# A nanobody against an ArnR1-like winged helix domain

A helical glutamine sits at the heart of this site, with nonpolar side chains to one side and charged ones to the other. It belongs to our target, an ArnR1-like winged helix-turn-helix domain-containing protein from a Thermoproteota archaeon. All structures and binding effects here are computed and would need confirming by experiment.

Target sequence: MRRKYRSQASIILDVLEAMNRDVRITEIMTKANLPYDRLKEILNHLLEKKLVEARKLGDSPLYSITLEGMKVRNELRKLRRLFDELGLTL

Starting nanobody: QVQLVESGGGLVQPGGSLRLSCAASGSLFLLLSYGWYRQAPGKQRELVAHIDFADKTNYADSVKGRFTISRDNAKNTVYLQMNSLKPEDTAVYYCNENVNEEPLLDGGDDGGFLSWGQGTQVTVSS

Backbone model:
Amino acid sequence: MRRKYRSQASIILDVLEAMNRDVRITEIMTKANLPYDRLKEILNHLLEKKLVEARKLGDSPLYSITLEGMKVRNELRKLRRLFDELGLTL
Amino acid sequence: QVQLVESGGGLVQPGGSLRLSCAASGSLFLLLSYGWYRQAPGKQRELVAHIDFADKTNYADSVKGRFTISRDNAKNTVYLQMNSLKPEDTAVYYCNENVNEEPLLDGGDDGGFLSWGQGTQVTVSS
């Protein structure tokens, strides 16, 4: 089997790993390997849950991980490590 | 490690209602999927209801219109409201936590199951 699709948890971790401060959606798309519509949907949920925040610069939003988002990212990193240790892919 | 604690089971007459609760203790509650599964003696575990992190729900055909899954993110709790109960709903009900968005509708293992509760007995008897 040459290709596996990521779990929802793995996709969310990849999105959060692409987040430093004031990141554009196109950079997140590249780093998390997601198409725009899928990423926009995920970002909307992360914004609603306050794990990510956005501010406007002109017409383009800039995304940043929140303090709560960093805590969740750390827990997702631990989960990925656990799956890796068990020989599984998150 | 996350612990899942089910409650709300019991004995009820046909046509009655019960509300099951599943309390989760983990910090990833907002991002994980939750499901209610049931197993009657001598039968395979089957999916009853499922809710993902975006609150999209899925139900077994046998319970559609009678059961409702929901979650309260403030309480880290998942609920199963069971109405119009029938004797064939008698089973042990388990709460499950999963990393995947979509459940396998036959209730099989998709490789994403993280935690199971201990189970709560529901008995529907006249």

Numbering runs sequentially along each chain, with no antibody scheme. The glutamine is target Gln8, touched at the start by binder Phe53 in CDR2 and Val99 and Glu101 in CDR3. Every swap is in the binder, and each mutant is built from, and compared with, the best design so far.

## The charged edges: target Lys49 and Arg38

For binding to the target, Leu30Lys in CDR1 is predicted to be detrimental. Leucine rests against target Lys49, and lysine does the same without adding a hydrogen bond. Bringing like charges together may be the cost.

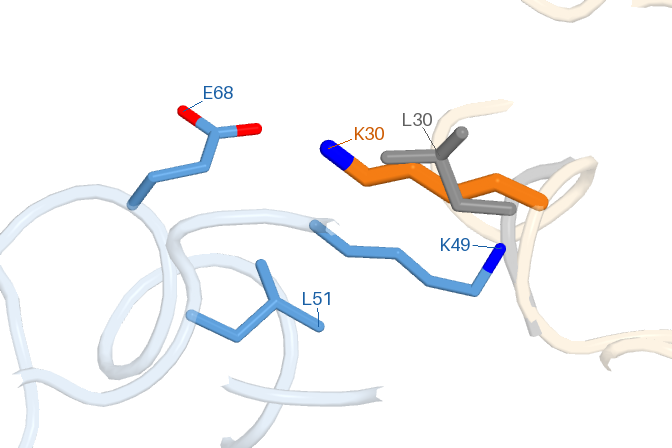
Leu30Lys near target Lys49, Leu51 and Glu68, with the old side chain gray, the new one orange and target residues blue. Only one of the repeated predictions is pictured each time, with dashes for its possible hydrogen bonds; the text goes by what most predictions agree on, which may be fewer bonds.

Glu101Asp in CDR3 probably leaves the binder holding the target about as tightly, by prediction. The shorter acid still touches target Gln8 but loses the salt bridge to Arg38, while the backbone of binder Asp110 gains a hydrogen bond to target Arg3. These changes may offset each other, and Glu101 stays.

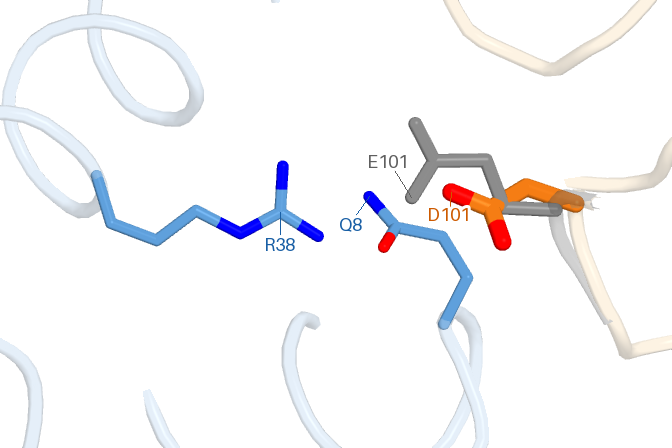
Glu101Asp with target Gln8 and Arg38.

Together, Leu30Tyr, Val99Pro, Glu101Asp and Phe113Pro push predicted binding far downward. Tyr30 adds target Leu51, Pro113 finds a nonpolar patch, and Asp101 keeps the salt bridge this time. Pro99, however, gives up valine's packing on target Ala9 and Phe83. The prolines may constrain CDR3 unfavorably, but no single swap can be blamed.

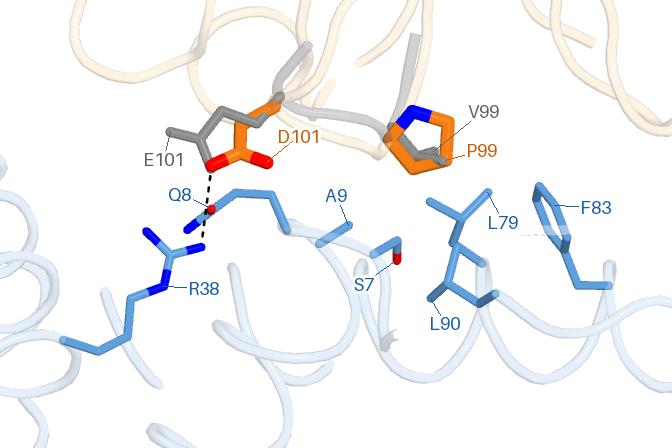
Val99Pro and Glu101Asp near target Ser7, Gln8, Ala9, Arg38 and Phe83.

## Around target Gln8

For binding, Asp52Asn in CDR2 is computed to be beneficial. Aspartate has no lasting contact, whereas asparagine grazes target Gln8, and the backbone of neighboring Phe53 now hydrogen-bonds to that glutamine. A neutral amide is plausibly easier to tuck beside the interface than a charge. This mutant becomes the best design so far.

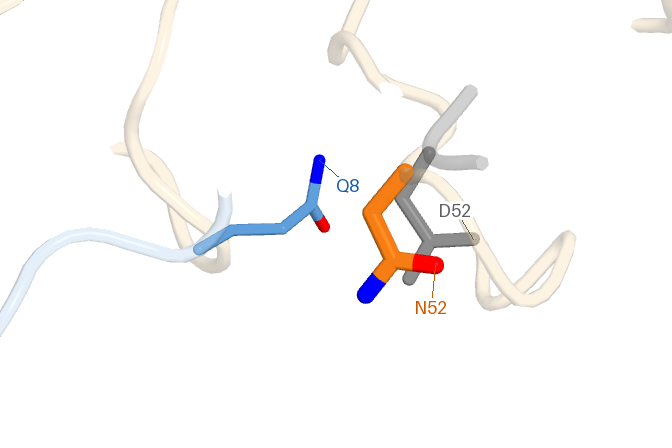
Asp52Asn beside target Gln8.

Phe53Met, Val99His, Asn100Leu and Leu114Ala probably leave the binder attached far less tightly, as modelled. No reliable complex emerges. The old residues cover much of the site: Phe53 lies on target Ile12 and His45, Val99 on Ala9 and Leu90, and Leu114 on Leu79 and Phe83, while Asn100 hydrogen-bonds to Arg3. Disturbing them all at once may remove too much support.

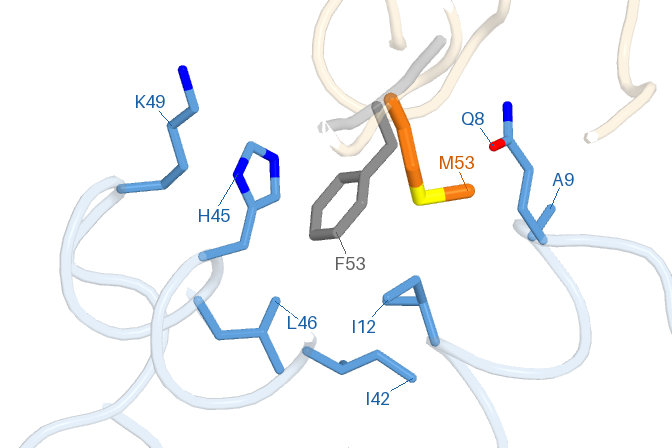
Phe53Met among target Gln8, Ile12, His45 and Lys49.

## The rim: target Glu41 and Leu88

Basically, Leu30Lys, Lys56Arg, Leu104Pro and Gly111Glu push predicted binding upward. Lys30 now hydrogen-bonds to the backbone of target Lys49. In CDR2, Arg56 forms a salt bridge with target Glu41 where lysine had no stable partner. In CDR3, Glu111 lies against target Leu88, and Pro104 loses leucine's faint touch on Arg2.

The salt bridge is an attractive explanation, but the credit belongs to the group. Notice that Leu30Lys was unfavorable alone, so it may depend on context or simply be carried by the others. All four swaps enter the best design so far.

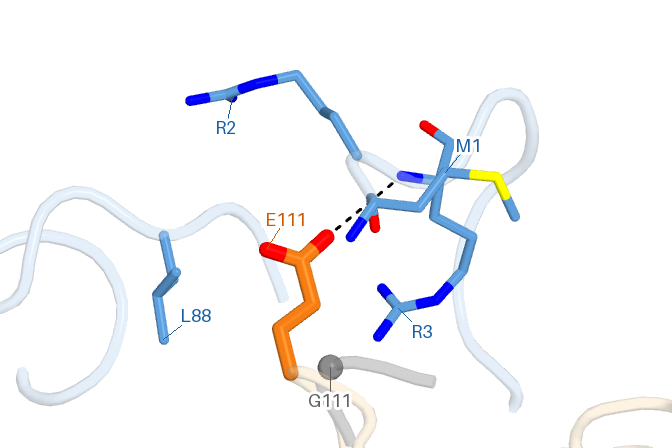
Gly111Glu near target Met1, Arg2, Arg3 and Leu88.

The combination of Ser27Asn, Glu101Asp, Glu111Asp and Gly112Ala is predicted to be strongly detrimental. Asn27 settles against target Glu75, Asp111 keeps Leu88, and Ala112, like glycine, only brushes Arg3. Asp101 loses the Arg38 salt bridge, but that loss was tolerated earlier, so the contacts do not readily explain so large a drop.

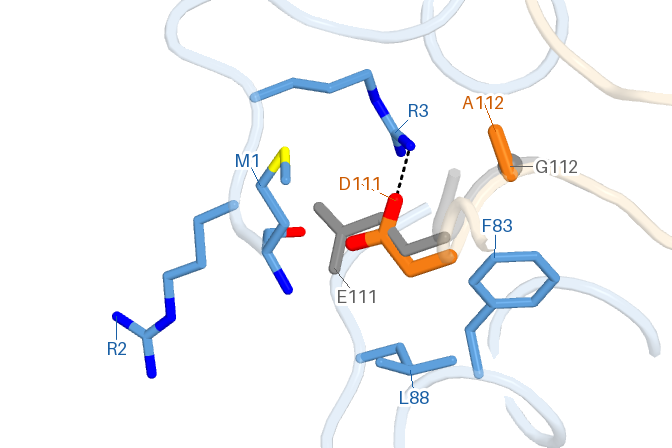
Glu111Asp and Gly112Ala near target Arg2, Arg3, Phe83 and Leu88.

## CDR1 and the face around target Ile12

Ser33Gly in CDR1 is expected to leave the binder holding on far less tightly. Serine hydrogen-bonds to target Gln8, and glycine has no side chain to do so. The backbone of binder Leu31 also loses its bond to Gln8, and binder Arg71 comes close to the like charge of target Lys49. The small hydroxyl seems to organize the bonding around the glutamine.

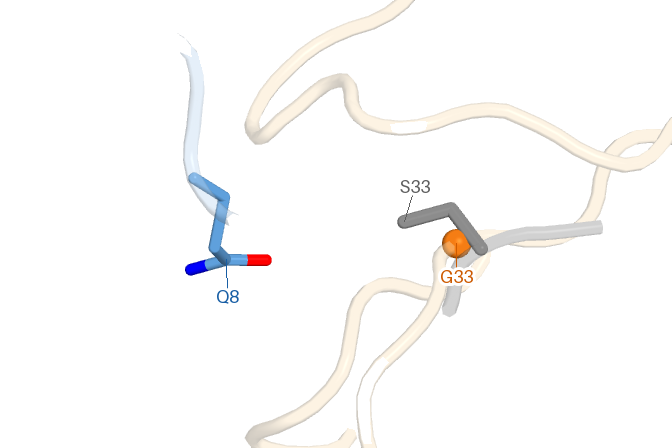
Ser33Gly beside target Gln8.

Leu31Thr in CDR1 sends predicted binding sharply downward, with no dependable docking arrangement. Leucine fills a nonpolar hollow formed by target Ile12, Leu51 and Val72. Threonine would bring a hydroxyl there, and burying a polar group without a partner is usually costly.

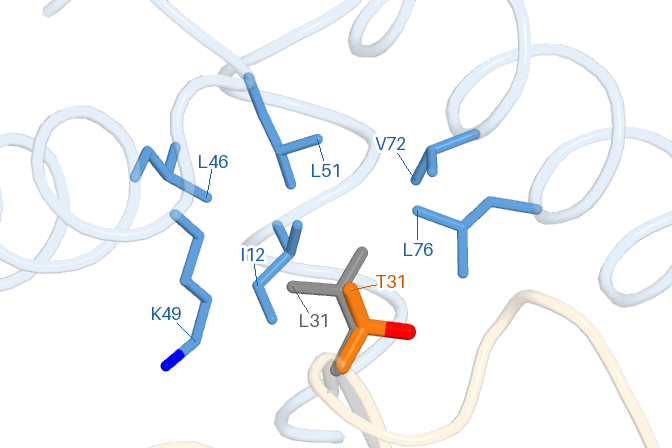
Leu31Thr, laid onto the earlier design's pose, near target Ile12, Leu51, Val72 and Leu76.

## The target's His45 helix and Gln8

For binding, Ala54Asn in CDR2 is computed to be very detrimental. Alanine rests on target His45. Asparagine keeps that contact, adds Glu41 and makes a backbone hydrogen bond to His45, while binder Val99 slips off target Phe83. The contacts do not account for the result, a reminder that touching more need not mean binding better.

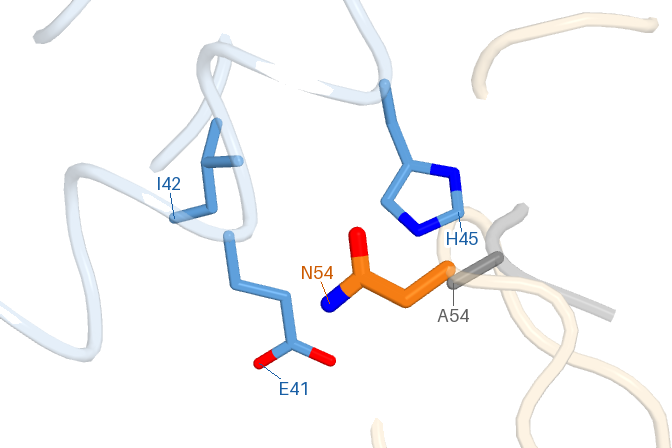
Ala54Asn with target Glu41, Ile42 and His45.

Phe53Leu probably leaves the binder gripping far less tightly, according to the prediction. The aromatic ring covers target Ile12 and His45, but leucine reaches neither and touches only Gln8 and Lys49. The hydrogen bonds to Gln8 from this backbone and from binder Ser33 also vanish. Being nonpolar is apparently insufficient here without a ring's broad surface.

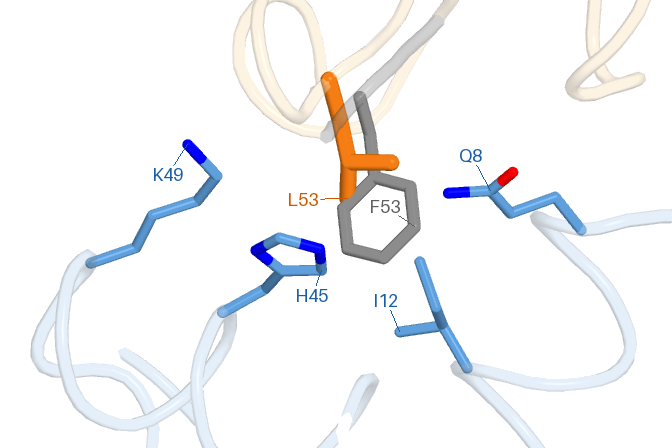
Phe53Leu among target Gln8, Ile12, His45 and Lys49.

Basically, Ser33Arg drives modelled binding far downward. Arginine finds no lasting partner to replace serine's bond to target Gln8. Binder Phe53 loses its own bond to Gln8, and Arg56 parts from target Glu41. Removing and enlarging this side chain both break the serine's hydrogen bond, which suggests that the bond matters.

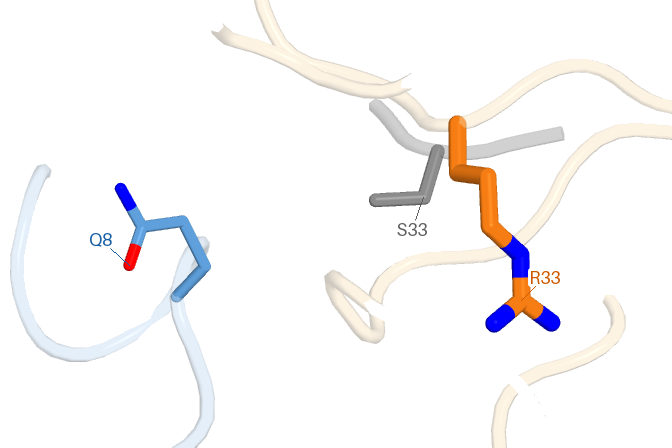
Ser33Arg beside target Gln8.

## The flanks of CDR1: target Leu76 and Lys49

Taken together, Leu28Trp, Ser33His, Asn100Gln and Glu111Ile are predicted to be highly detrimental. The model finds no convincing complex. Beforehand, Leu28 lies on target Glu75 and Leu76, Ser33 bonds to Gln8, Asn100 skims Arg3 and Gln8, and Glu111 touches Leu88. Losing the serine is a reasonable suspect, though its share is not isolated.

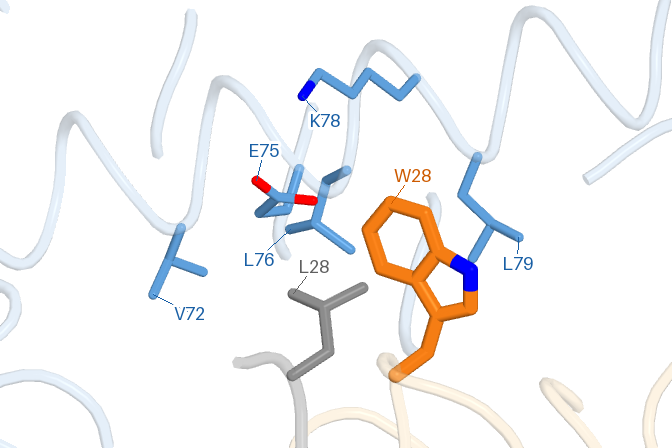
Leu28Trp near target Val72, Glu75, Leu76 and Leu79.

Lys30His is expected to leave the binder much more loosely bound. Both residues lean on target Lys49, but lysine's hydrogen bond to the target backbone gives way to one from histidine's own backbone. Binder Val99 also leaves target Phe83. These modest changes do not clearly explain the large loss.

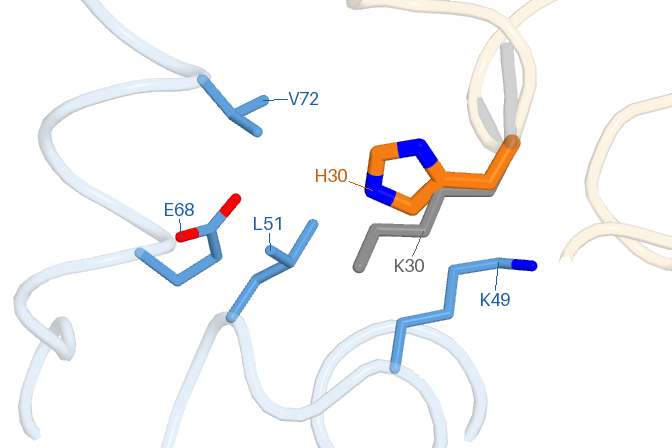
Lys30His near target Lys49, Leu51, Glu68 and Val72.

## The central contacts: target Gln8, Ile12 and Val72

Leu31Phe, Leu32Ile, Asn52Ser and Ala54Gly push computed binding steeply downward. No trustworthy pose remains. The mutant puts a larger ring where leucine meets target Ile12 and Val72, removes the methyl on His45, and alters residues 32 and 52, which graze Gln8. Crowding and lost packing are both possible causes.

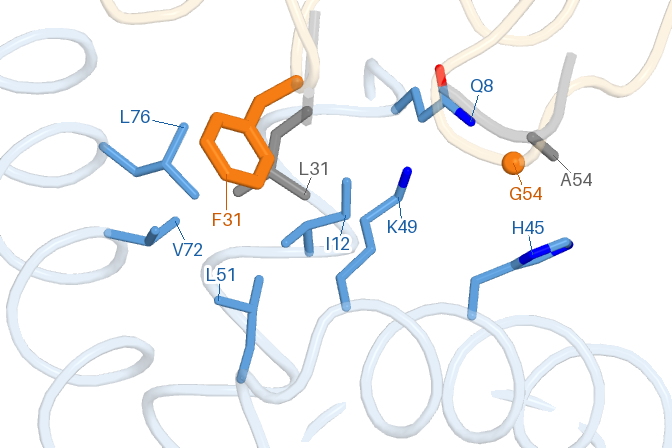
Leu31Phe and Ala54Gly near target Gln8, Ile12, His45 and Val72.

For binding, the set Asn52Leu, Phe53Leu, Asp110Leu and Leu114Phe is predicted to be severely detrimental. Its placement on the target is uncertain. It replaces polar residues that skim target Gln8 and Arg3, and enlarges the side chain on Leu79 and Phe83. Since Phe53Leu is damaging alone, this tells us little about the other swaps.

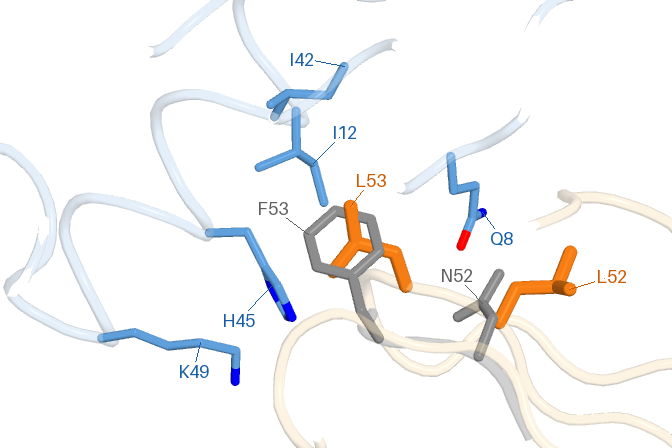
Phe53Leu and Asn52Leu near target Gln8, Ile12, His45 and Lys49.

Leu31Val, Leu32Phe, Phe53Ala and Val99Arg probably leave the binder far less tightly bound in the model, which cannot settle on a complex. Both CDR1 side chains change size, the ring on target Ile12 and His45 disappears, and a long, charged arginine replaces the valine against Ala9 and Leu90. The last two changes look chemically disruptive, but the effects cannot be separated.

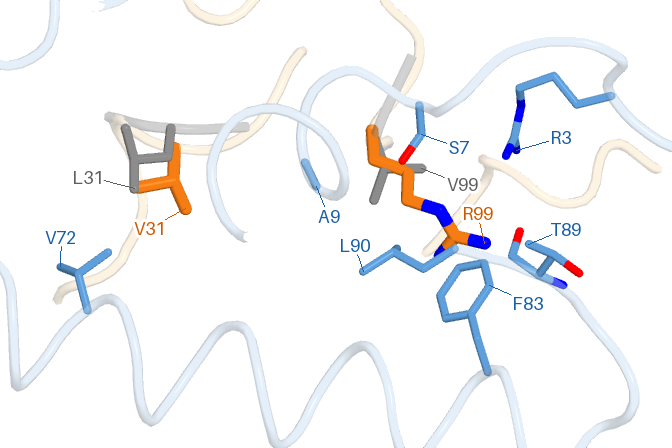
Val99Arg and Leu31Val, laid onto the earlier design's pose, near target Ser7, Ala9, Val72 and Leu90.

Basically, Leu28Phe, Lys30Gln, Leu31Arg and Glu111Trp pull predicted binding a long way down. Again there is no reliable docked structure. Arg31 would place a charge in the hollow by target Ile12 and Val72, a plausible problem, although the residues meeting Leu76, Lys49 and Leu88 change as well.

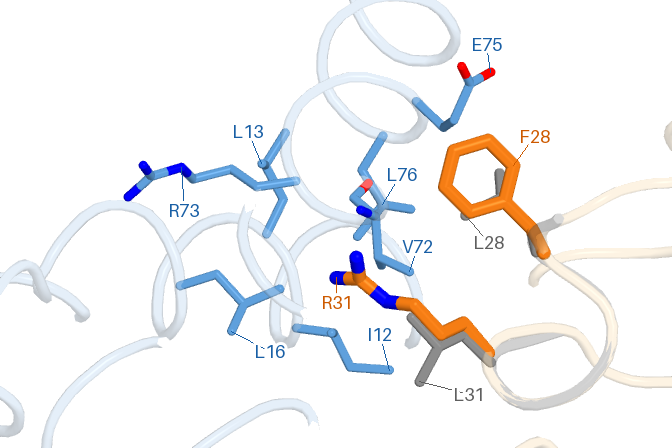
Leu31Arg and Leu28Phe, laid onto the earlier design's pose, near target Ile12, Val72, Glu75 and Leu76.

For binding to the target, Leu31Val alone is computed to be beneficial. Valine keeps the backbone bond to target Gln8 and the packing on Ile12 and Val72, trading Leu51 for Leu76. Binder Phe53 gains target Leu46 and Lys49, and the backbone of binder Lys30 bonds to Lys49. The shorter side chain may let the loops seat more closely.

Threonine has nearly the same shape yet fared badly, which points to a need for nonpolar character. The earlier loss with Val31 therefore likely reflects its companion swaps. This swap is kept.

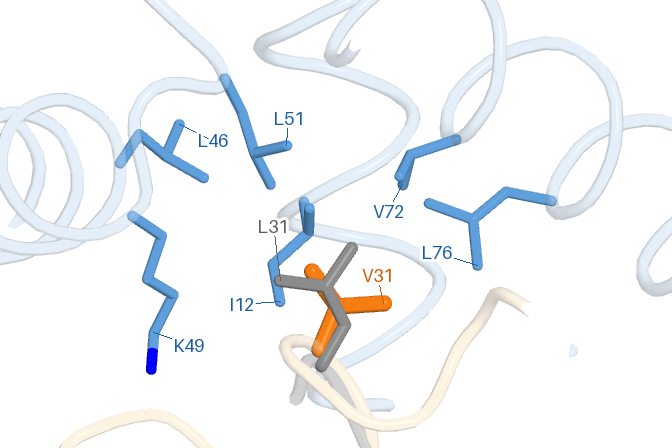
Leu31Val among target Ile12, Leu46, Leu51, Val72 and Leu76.

## The whole interface

The best design overall carries Leu30Lys, Leu31Val, Asp52Asn, Lys56Arg, Leu104Pro and Gly111Glu. It is predicted to bind far better than the starting nanobody, with a confidently modelled interface.

Final nanobody: QVQLVESGGGLVQPGGSLRLSCAASGSLFKVLSYGWYRQAPGKQRELVAHINFADRTNYADSVKGRFTISRDNAKNTVYLQMNSLKPEDTAVYYCNENVNEEPPLDGGDDEGFLSWGQGTQVTVSS

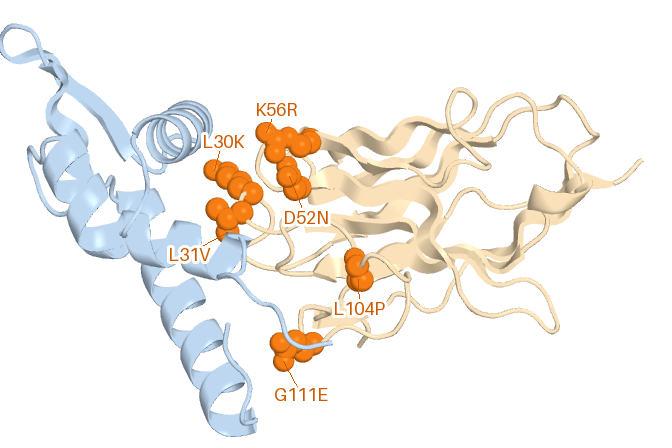
The final complex, with the target pale blue, the binder pale orange and side chains that differ from the start as orange spheres.

The predictions favor a binder that surrounds target Gln8 with hydrogen bonds, from the Ser33 side chain and the backbones of residues 31, 53 and 99, with neutral Asn52 nearby. They favor an aromatic ring at binder position 53 across target Ile12 and His45, a compact nonpolar residue at 31, and alanine at 54. Binder Leu28, Val99 and Leu114 supply further nonpolar packing, though none was swapped alone.

At the rim, the favored design sets Lys30 against target Lys49 and Glu111 against Arg2 and Leu88. It pairs Arg56 with target Glu41 and Glu101 with Arg38, although the latter bridge appears dispensable. The predictions argue against a polar side chain at binder position 31, glycine or arginine at 33, leucine at 53, asparagine at 54, histidine at 30, and changing several central contacts at once.